Designing a nanobody against a lipocalin-like protein from Owenweeksia hongkongensis

A tryptophan is the only aromatic residue at this site on the Owenweeksia hongkongensis lipocalin-like domain-containing protein. It sits on a strand, near several acidic residues. Every structure and binding outcome here is computed, and none is measured in an assay.

Target: MGKYFLSIFLLITGNSIIAQVDIELLHKRWTQAFLNDSNAVVPIGLTRGGLDHIIFSEDGELTFEGAPMCGIGLNYYGDWALNSKDSILTLRYTSKQDIFSGESQIDETEVYKIEKLSPTNLILSELNSKDPRRLSWLYESK

Starting nanobody: QVQLQESGGGLVQAGGSLRLSCAASGSSSKPIVMGWYRQAPGKQREFVAISVSSKTYYAGSVKGRFTISRDNAKNTVYLQMNSLEPEDTAVYYCNVQYGAKEYWGQGTQVTVSA

In silico complex, binder last:
């Protein structure tokens, strides 16, 4: 293998090739990013302050840290699940926290195809959409 | 240890119906995602249907013909397959996800004859 930056594990089983996402690359705090005109994942602005972040904990917990708006940050919490063989990521949000109104219960679900997962880039697209929105996230080890 | 028990496959003529089931046991946690995938000879595995919370998602090729449902009390997922076509011939795999842990069934053969 030797290619951990693109987490495709190829298994030849009979007449098929199975691509598999490397789940260990996902366990990070990812910073909101965008795709430029060349489809590269690039940072937003000069700093990462005031950006959304998403965290996939090893124990299956999901945290979305919303960028502050007018001094108000909105965090979402829940679970994530990964089908690593078919590169399908499920996000389930079960609560949210507002610094003024406190915690409340929610039930929000998002399902994505992982288009790319490397040590520094995460690209997601909406599952089963004719014109899927693509979300991009960046990790910098500093 | 999570165990998956799949059933319901077999041979059916085109236009017929089959119902697959997959029961997950061996965990006190409830599955987050339950779903079905299939692999035809010489082809890559493909997504068929998944169920998470109150939402369902289908591959375009099966939408309108297949229905996924689950019984959360039994941790069991079903796939009702109607209007079967020879192109639906594949091994169908159950997939169950408990966050970072995922489990796969051994697969059940579905064969649709002309």
């Amino acid at each position: 293998m030797g290619k951990y930056f693109l987490s495709i594990f190829l298994l030849i089983t009979g007449n098929s090739i199975i691509a598999q996402v490397d789940i260990e690359l996902l366990h990070k705090r990812w910073t909101q990013a965008f795709l430029n005109d060349s489809n590269a994942v690039v940072p937003i602005g000069l700093t990462r302050g005031g950006l959304d972040h998403i965290i996939f904990s090893e124990d299956g917990e999901l945290t979305f840290e919303g960028a502050p708006m007018c001094g108000i940050g909105l965090n979402y919490y829940g679970d994530w699940a990964l089908n690593s063989k078919d590169s399908i990521l499920t996000l389930r949000y079960t609560s949210k926290q507002d610094i003024f109104s406190g915690e409340s219960q929610i039930d929000e679900t998002e399902v994505y195809k992982i288009e790319k997962l490397s040590p520094t880039n995460l690209i997601l697209s909406e599952l089963n959409s004719k014109d899927p929105r693509r979300l991009s996230w960046l990790y910098e080890s500093k | 240890q999570v165990q998956l028990q799949e059933s319901g496959g077999g041979l059916v003529q085109a236009g017929g119906s089959l119902r697959l089931s997959c029961a997950a046991s061996g965990s006190s946690s409830k599955p987050i995602v339950m779903g079905w995938y299939r692999q035809a000879p010489g082809k890559q595995r493909e997504f068929v249907a998944i169920s998470v919370s109150s939402k369902t998602y289908y591959a375009g090729s099966v939408k309108g013909r297949f229905t996924i449902s689950r019984d959360n009390a039994k941790n069991t997922v079903y796939l009702q397959m109607n209007s079967l076509e020879p192109e639906d011939t594949a091994v169908y795999y159950c997939n169950v996800q408990y966050g970072a842990k995922e489990y796969w069934g051994q697969g059940t053969q579905v064969t649709v004859s002309a």

Numbering is sequential along each chain, with no antibody scheme. Edited residues are the binder's, and the residues they touch are the target's. Each candidate is built on and compared with the working design, the best so far.

We begin with tyrosine 58 to asparagine in CDR2 and glutamine 97 to tryptophan in CDR3. Tyr58 hydrogen-bonds to Asn128 through its backbone, while Gln97 lies against Ala81 and Asn83 and bonds to the Leu82 backbone. The pair yields a binder predicted to grip far less firmly, and is dropped. No reliable pose emerges; tryptophan may be too bulky here.

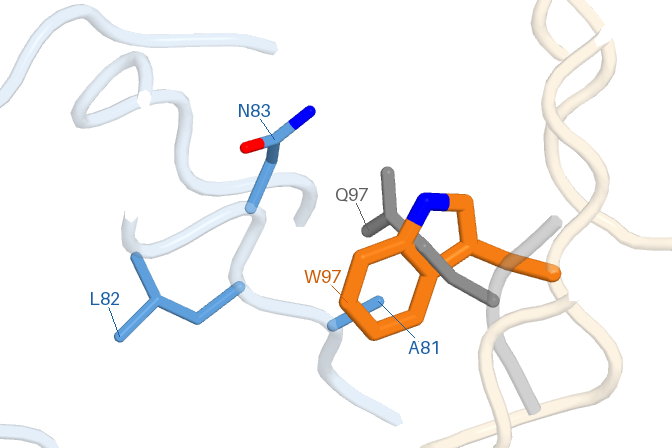
Glutamine 97 to tryptophan beside Ala81, Leu82 and Asn83, with the old side chain gray, the new one orange and target residues blue. The close-ups each come from a single predicted structure, whose polar contacts are dashed; the text counts only contacts that most of the models share.

Next come tyrosine 57 to aspartate in CDR2 and glycine 99 to leucine in CDR3. Tyr57 rests on Val111, and Gly99 grazes Trp80, Ala81 and Leu82. On a quick pass, this seems to hurt predicted binding badly. The complex is too uncertain to read, but aspartate would be a poor partner for a greasy valine.

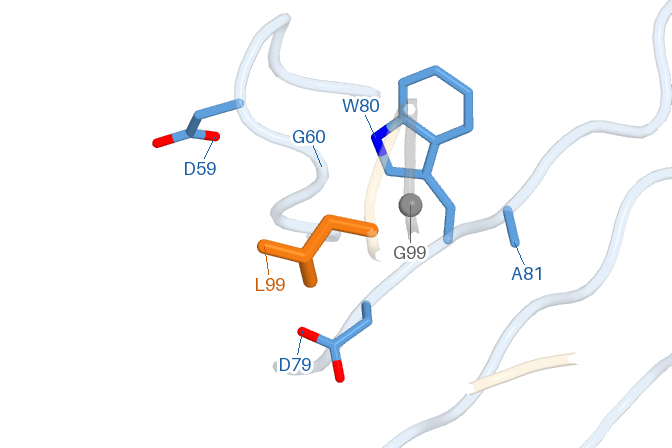
Glycine 99 to leucine, overlaid on the earlier pose near Asp59, Asp79 and Trp80.

Asparagine 95 to aspartate and glutamate 102 to proline both alter CDR3. Asn95 just reaches Asn83, while Glu102 leans on Asn83 and hydrogen-bonds to the side chain and backbone of Ser84. With these edits, binding would probably be severely compromised. No dependable contacts remain to inspect, though proline cannot make those bonds and may distort the loop.

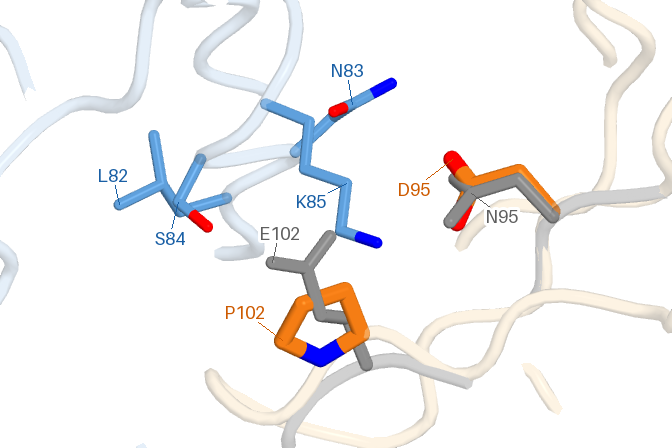
Glutamate 102 to proline and asparagine 95 to aspartate, overlaid on the earlier pose near Asn83 and Ser84.

Isoleucine 32 to leucine in CDR1 comes with glutamine 97 to leucine. Ile32 sits against Asp79 and Arg92, and Gln97 spans Ala81 to Asn83. Together they produce tighter predicted binding, and both enter the working design. Leu32 adds Trp80 and Ala81 to its contacts, while Leu97 trades the hydrogen bond for packing against Leu82. This strand seems to suit medium-sized nonpolar side chains, though the credit cannot be split.

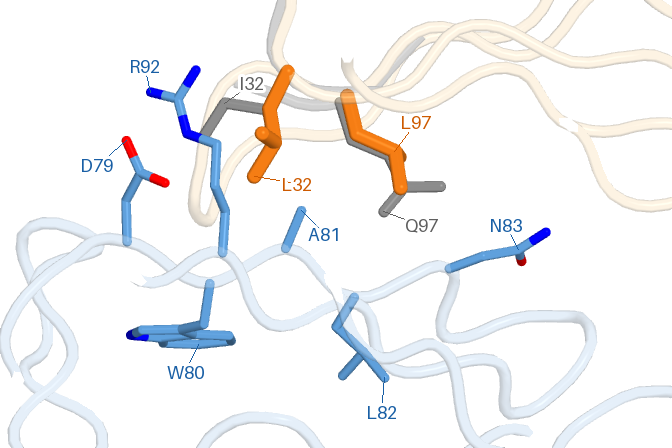
Isoleucine 32 to leucine and glutamine 97 to leucine along Asp79 to Asn83, with Arg92.

Now take leucine 32 to tyrosine and lysine 55 to isoleucine. Leu32 touches Asp79, Trp80, Ala81 and Arg92; Lys55, in CDR2, only brushes Thr109. The resulting binder is expected to grip much less firmly. Its placement is uncertain, and one guess is that tyrosine overfills the leucine's space.

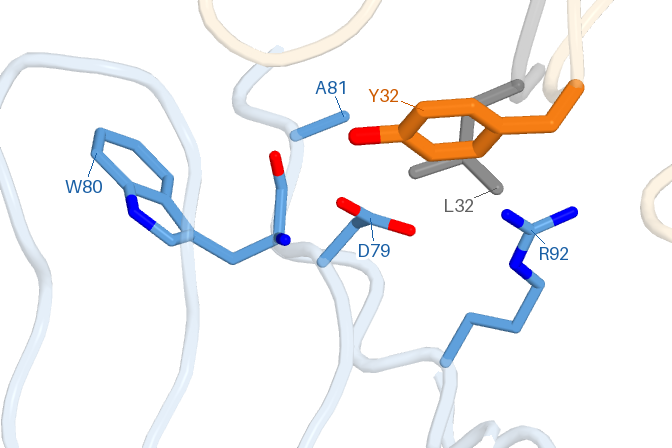
Leucine 32 to tyrosine among Asp79, Trp80, Ala81 and Arg92.

Another candidate combines tyrosine 58 to phenylalanine, asparagine 95 to histidine and alanine 100 to glycine. The old residues bond to Asn128, skim Asn83 and rest on Trp80, respectively. In the prediction, this seems to hurt binding greatly, leaving no trustworthy pose. Glycine removes a methyl group near Trp80 and may loosen CDR3, but either companion edit could be responsible.

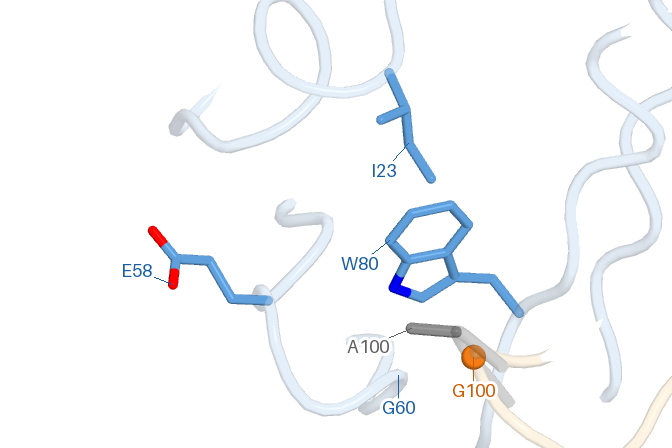
Alanine 100 to glycine near Glu58, Gly60 and Trp80.

Leucine 32 to threonine, serine 53 to arginine and leucine 97 to glutamine follow. Both leucines lie along the Trp80 strand, and Ser53 in CDR2 lightly touches Arg92, Asp107 and Thr109. If these were made, binding would probably be heavily compromised. Without a credible complex, I can only suggest lost nonpolar packing, or repulsion between the new arginine and the target's Arg92.

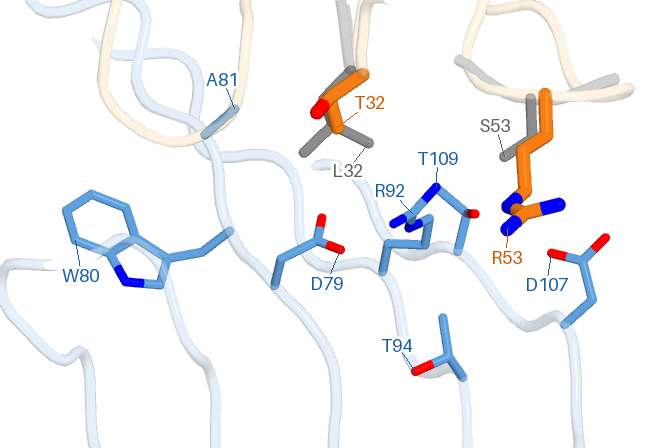
Serine 53 to arginine and leucine 32 to threonine near Trp80, Arg92 and Asp107.

Leucine 32 to isoleucine is paired with glutamate 102 to glutamine. Leu32 still has its contacts around Trp80, and Glu102 holds Ser84 by side chain and backbone. This produces looser predicted binding, so the working design stands. Ile32 keeps Asp79 and Ala81 but loses Trp80 and Arg92. Gln102 touches Asn83 and bonds to the Ser84 side chain, but loses the backbone bond. Branching at 32 and charge at 102 may both matter.

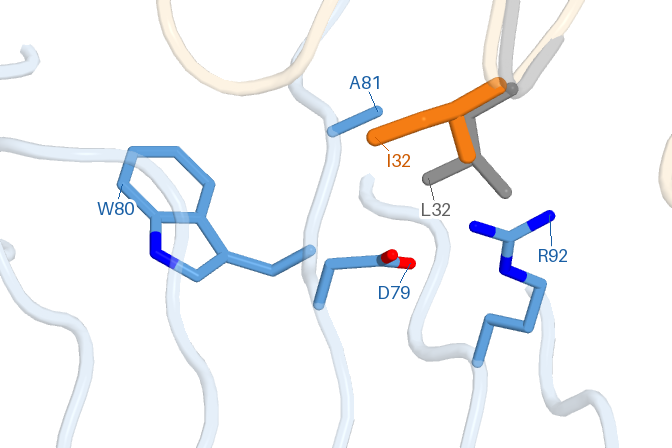
Leucine 32 to isoleucine beside Asp79, Trp80, Ala81 and Arg92.

Then come valine 33 to serine, serine 54 to threonine and glycine 99 to arginine. Val33 in CDR1 rests on Thr90, Ser54 in CDR2 has no lasting contact, and Gly99 skims the Trp80 strand. They yield a binder predicted to grip more firmly, and all are carried forward. Arg99 forms salt bridges with Asp59, Glu61 and Asp79 and bonds to the Asp59 backbone. Ser33 mostly releases Thr90, which the binder's Leu32 picks up, and Thr54 stays unengaged. Positive charge meeting an acidic patch is the likeliest explanation, though it is never tested alone.

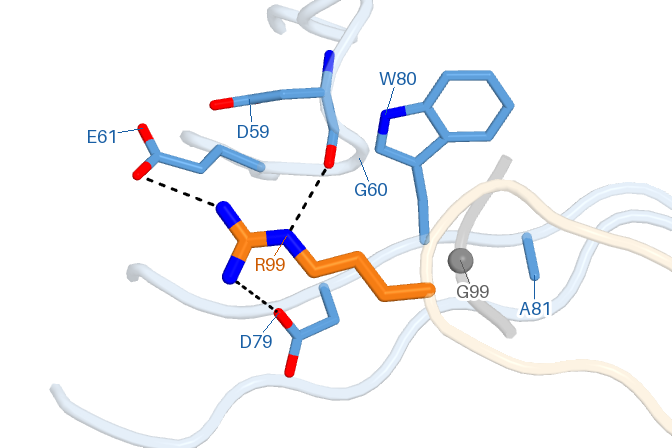
Glycine 99 to arginine among Asp59, Gly60, Glu61 and Asp79.

Consider tyrosine 57 to phenylalanine with glutamate 102 to isoleucine. Tyr57 now covers Val111 and Leu127, and Glu102 bonds to Ser84. At a glance, the pair seems very harmful to modelled binding. No convincing pose appears. Phenylalanine keeps the ring, so I suspect isoleucine's inability to hydrogen-bond, without ruling out the lost hydroxyl.

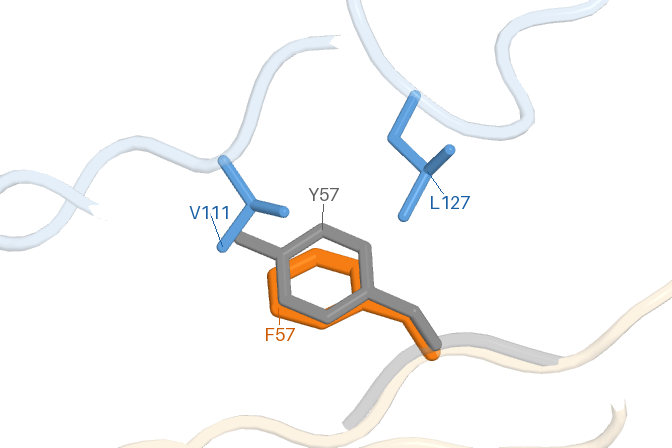
Tyrosine 57 to phenylalanine, overlaid on the earlier pose beside Val111 and Leu127.

Tyrosine 57 to aspartate and glutamate 102 to aspartate address those same contacts. With both made, binding would probably be badly compromised. The geometry is unresolved, but Asp57 would put charge against nonpolar residues, and Asp102 may be too short to reach Ser84.

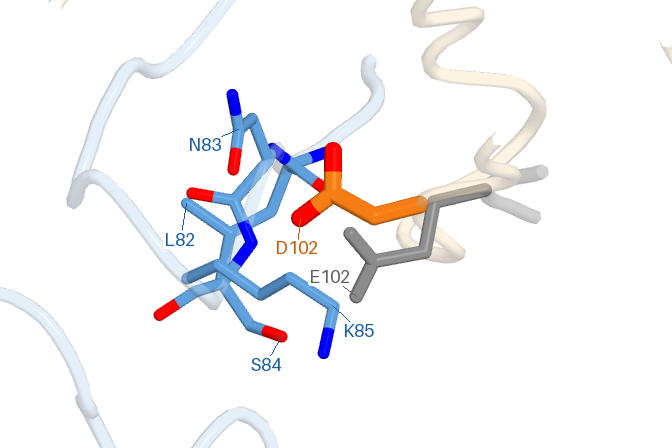
Glutamate 102 to aspartate, overlaid on the earlier pose near Asn83, Ser84 and Lys85.

Next are leucine 32 to lysine, tyrosine 98 to phenylalanine and alanine 100 to arginine. Leu32 touches Trp80, Ala81, Thr90 and Arg92. In CDR3, Tyr98 grazes Ala81 and Ala100 pairs backbone to backbone with Trp80. The set produces far looser predicted binding, with no settled pose. Lysine may be unwelcome beside the target's Arg92, so nearby acids do not guarantee that more positive charge helps.

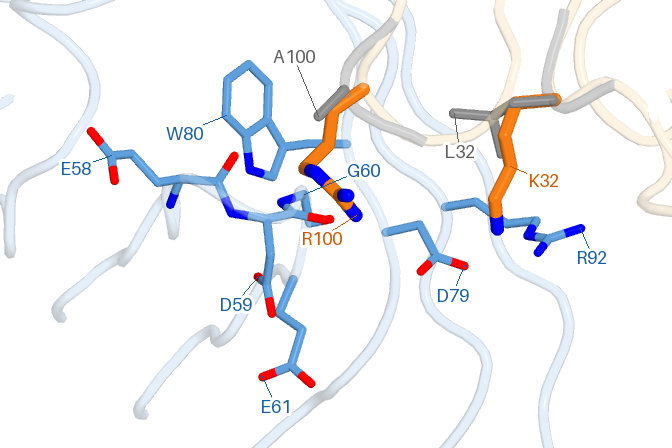
Leucine 32 to lysine and alanine 100 to arginine, overlaid on the earlier pose near Asp59, Trp80 and Arg92.

Tyrosine 57 to lysine, tyrosine 58 to leucine and alanine 100 to glutamine replace the ring over Val111 and Leu127 and the residues whose backbones bond to Asn128 and Trp80. This binder is predicted to grip far less firmly and cannot be placed reliably. Backbone bonds can survive substitution, so losing the ring at 57 is the simplest suspect.

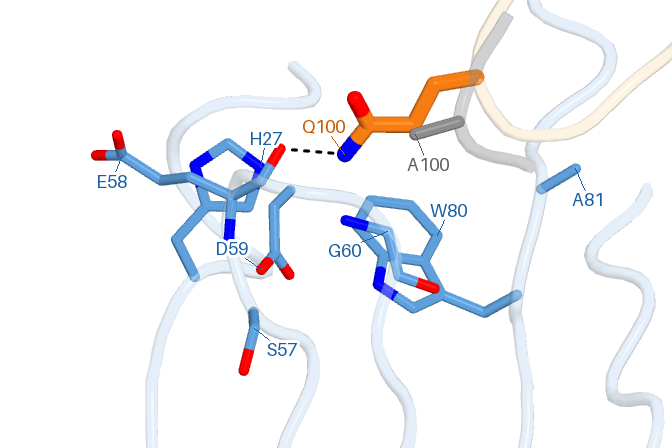
Alanine 100 to glutamine near Glu58, Asp59 and Trp80.

Serine 29 to leucine and lysine 30 to serine in CDR1 join valine 52 to threonine in CDR2. Ser29 and Lys30 have no persistent contacts, while Val52 touches Thr90, Thr109 and Val111. The combination seems to help predicted binding and becomes the working design. Thr52 hydrogen-bonds to Thr109, and the backbones of the binder's Ser30 and Pro31 bond to Arg92. Its Thr54 now meets Asp107, its Arg99 loses the Asp79 salt bridge, and Leu29 stays unengaged. The new hydrogen bonds plausibly outweigh the losses.

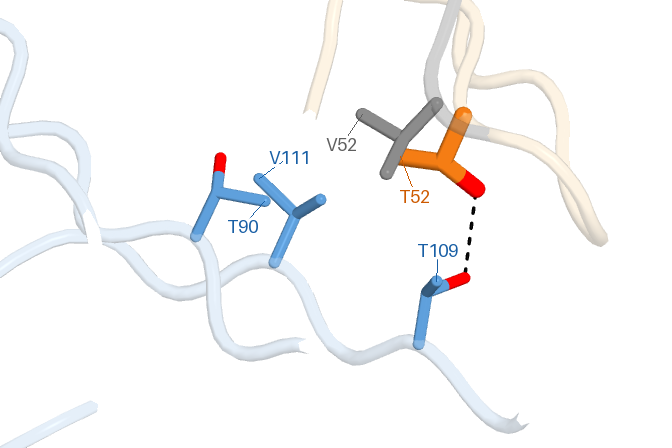
Valine 52 to threonine beside Thr90, Thr109 and Val111.

Now try threonine 52 to valine, tyrosine 57 to glutamate and leucine 97 to glutamine. These residues hold Thr109, the Val111 and Leu127 pair, and Ala81 to Asn83, respectively. Binding would probably be greatly compromised, and the pose is unreliable. Val52 and Gln97 both appear in the starting complex, which points suspicion toward charge at 57.

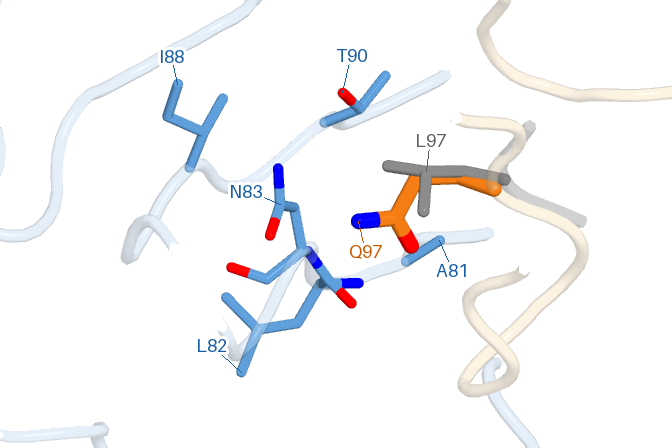
Leucine 97 to glutamine, overlaid on the earlier pose along Ala81, Leu82 and Asn83.

Serine 33 to histidine, tyrosine 58 to histidine and glutamate 102 to histidine alter a light touch on Thr90, the residue bonded to Asn128 and the hold on Ser84. They produce much looser predicted binding. No usable pose shows why, although histidine may not reproduce glutamate's hydrogen bonds.

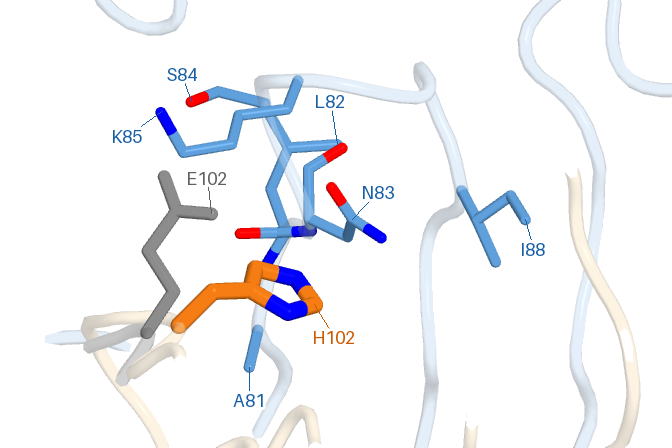
Glutamate 102 to histidine, overlaid on the earlier pose near Asn83, Ser84 and Lys85.

The best design overall carries Leu29, Ser30, Leu32, Ser33, Thr52, Thr54, Leu97 and Arg99. It is predicted to bind far better than the start, with a confidently modelled interface.

Final nanobody: QVQLQESGGGLVQAGGSLRLSCAASGSSLSPLSMGWYRQAPGKQREFVAISTSTKTYYAGSVKGRFTISRDNAKNTVYLQMNSLEPEDTAVYYCNVLYRAKEYWGQGTQVTVSA

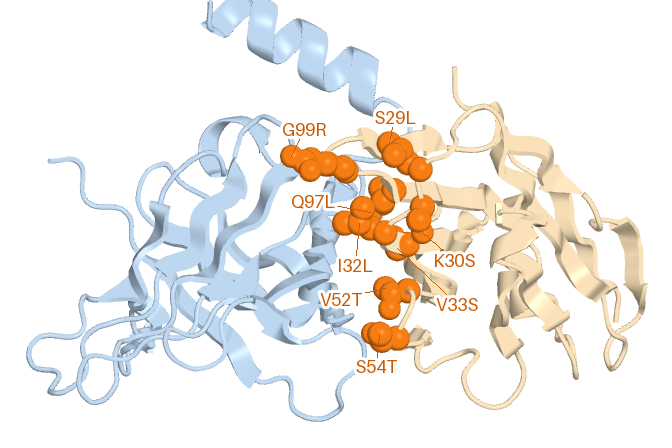
The final complex, with the target pale blue, the binder pale orange and side chains that differ from the start as orange spheres.

So what does this target want? The predictions favor leucines at binder positions 32 and 97 along the Trp80 strand, arginine at 99 facing the acidic patch around Asp59, and small hydroxyl side chains at 52 to 54 against Asp107 and Thr109. They favor keeping Tyr57 over Val111 and Leu127, Glu102 on Ser84, and the backbone bonds from binder positions 30, 31, 58 and 100. The framework's Tyr37, Phe47 and Trp104 add packing.

They disfavor charge at 57, large rings at 32 or 97, and replacing Tyr58, Ala100 or Glu102. Every edit arrives with others, so these preferences are inferences about single positions, and whether any design really binds remains unknown.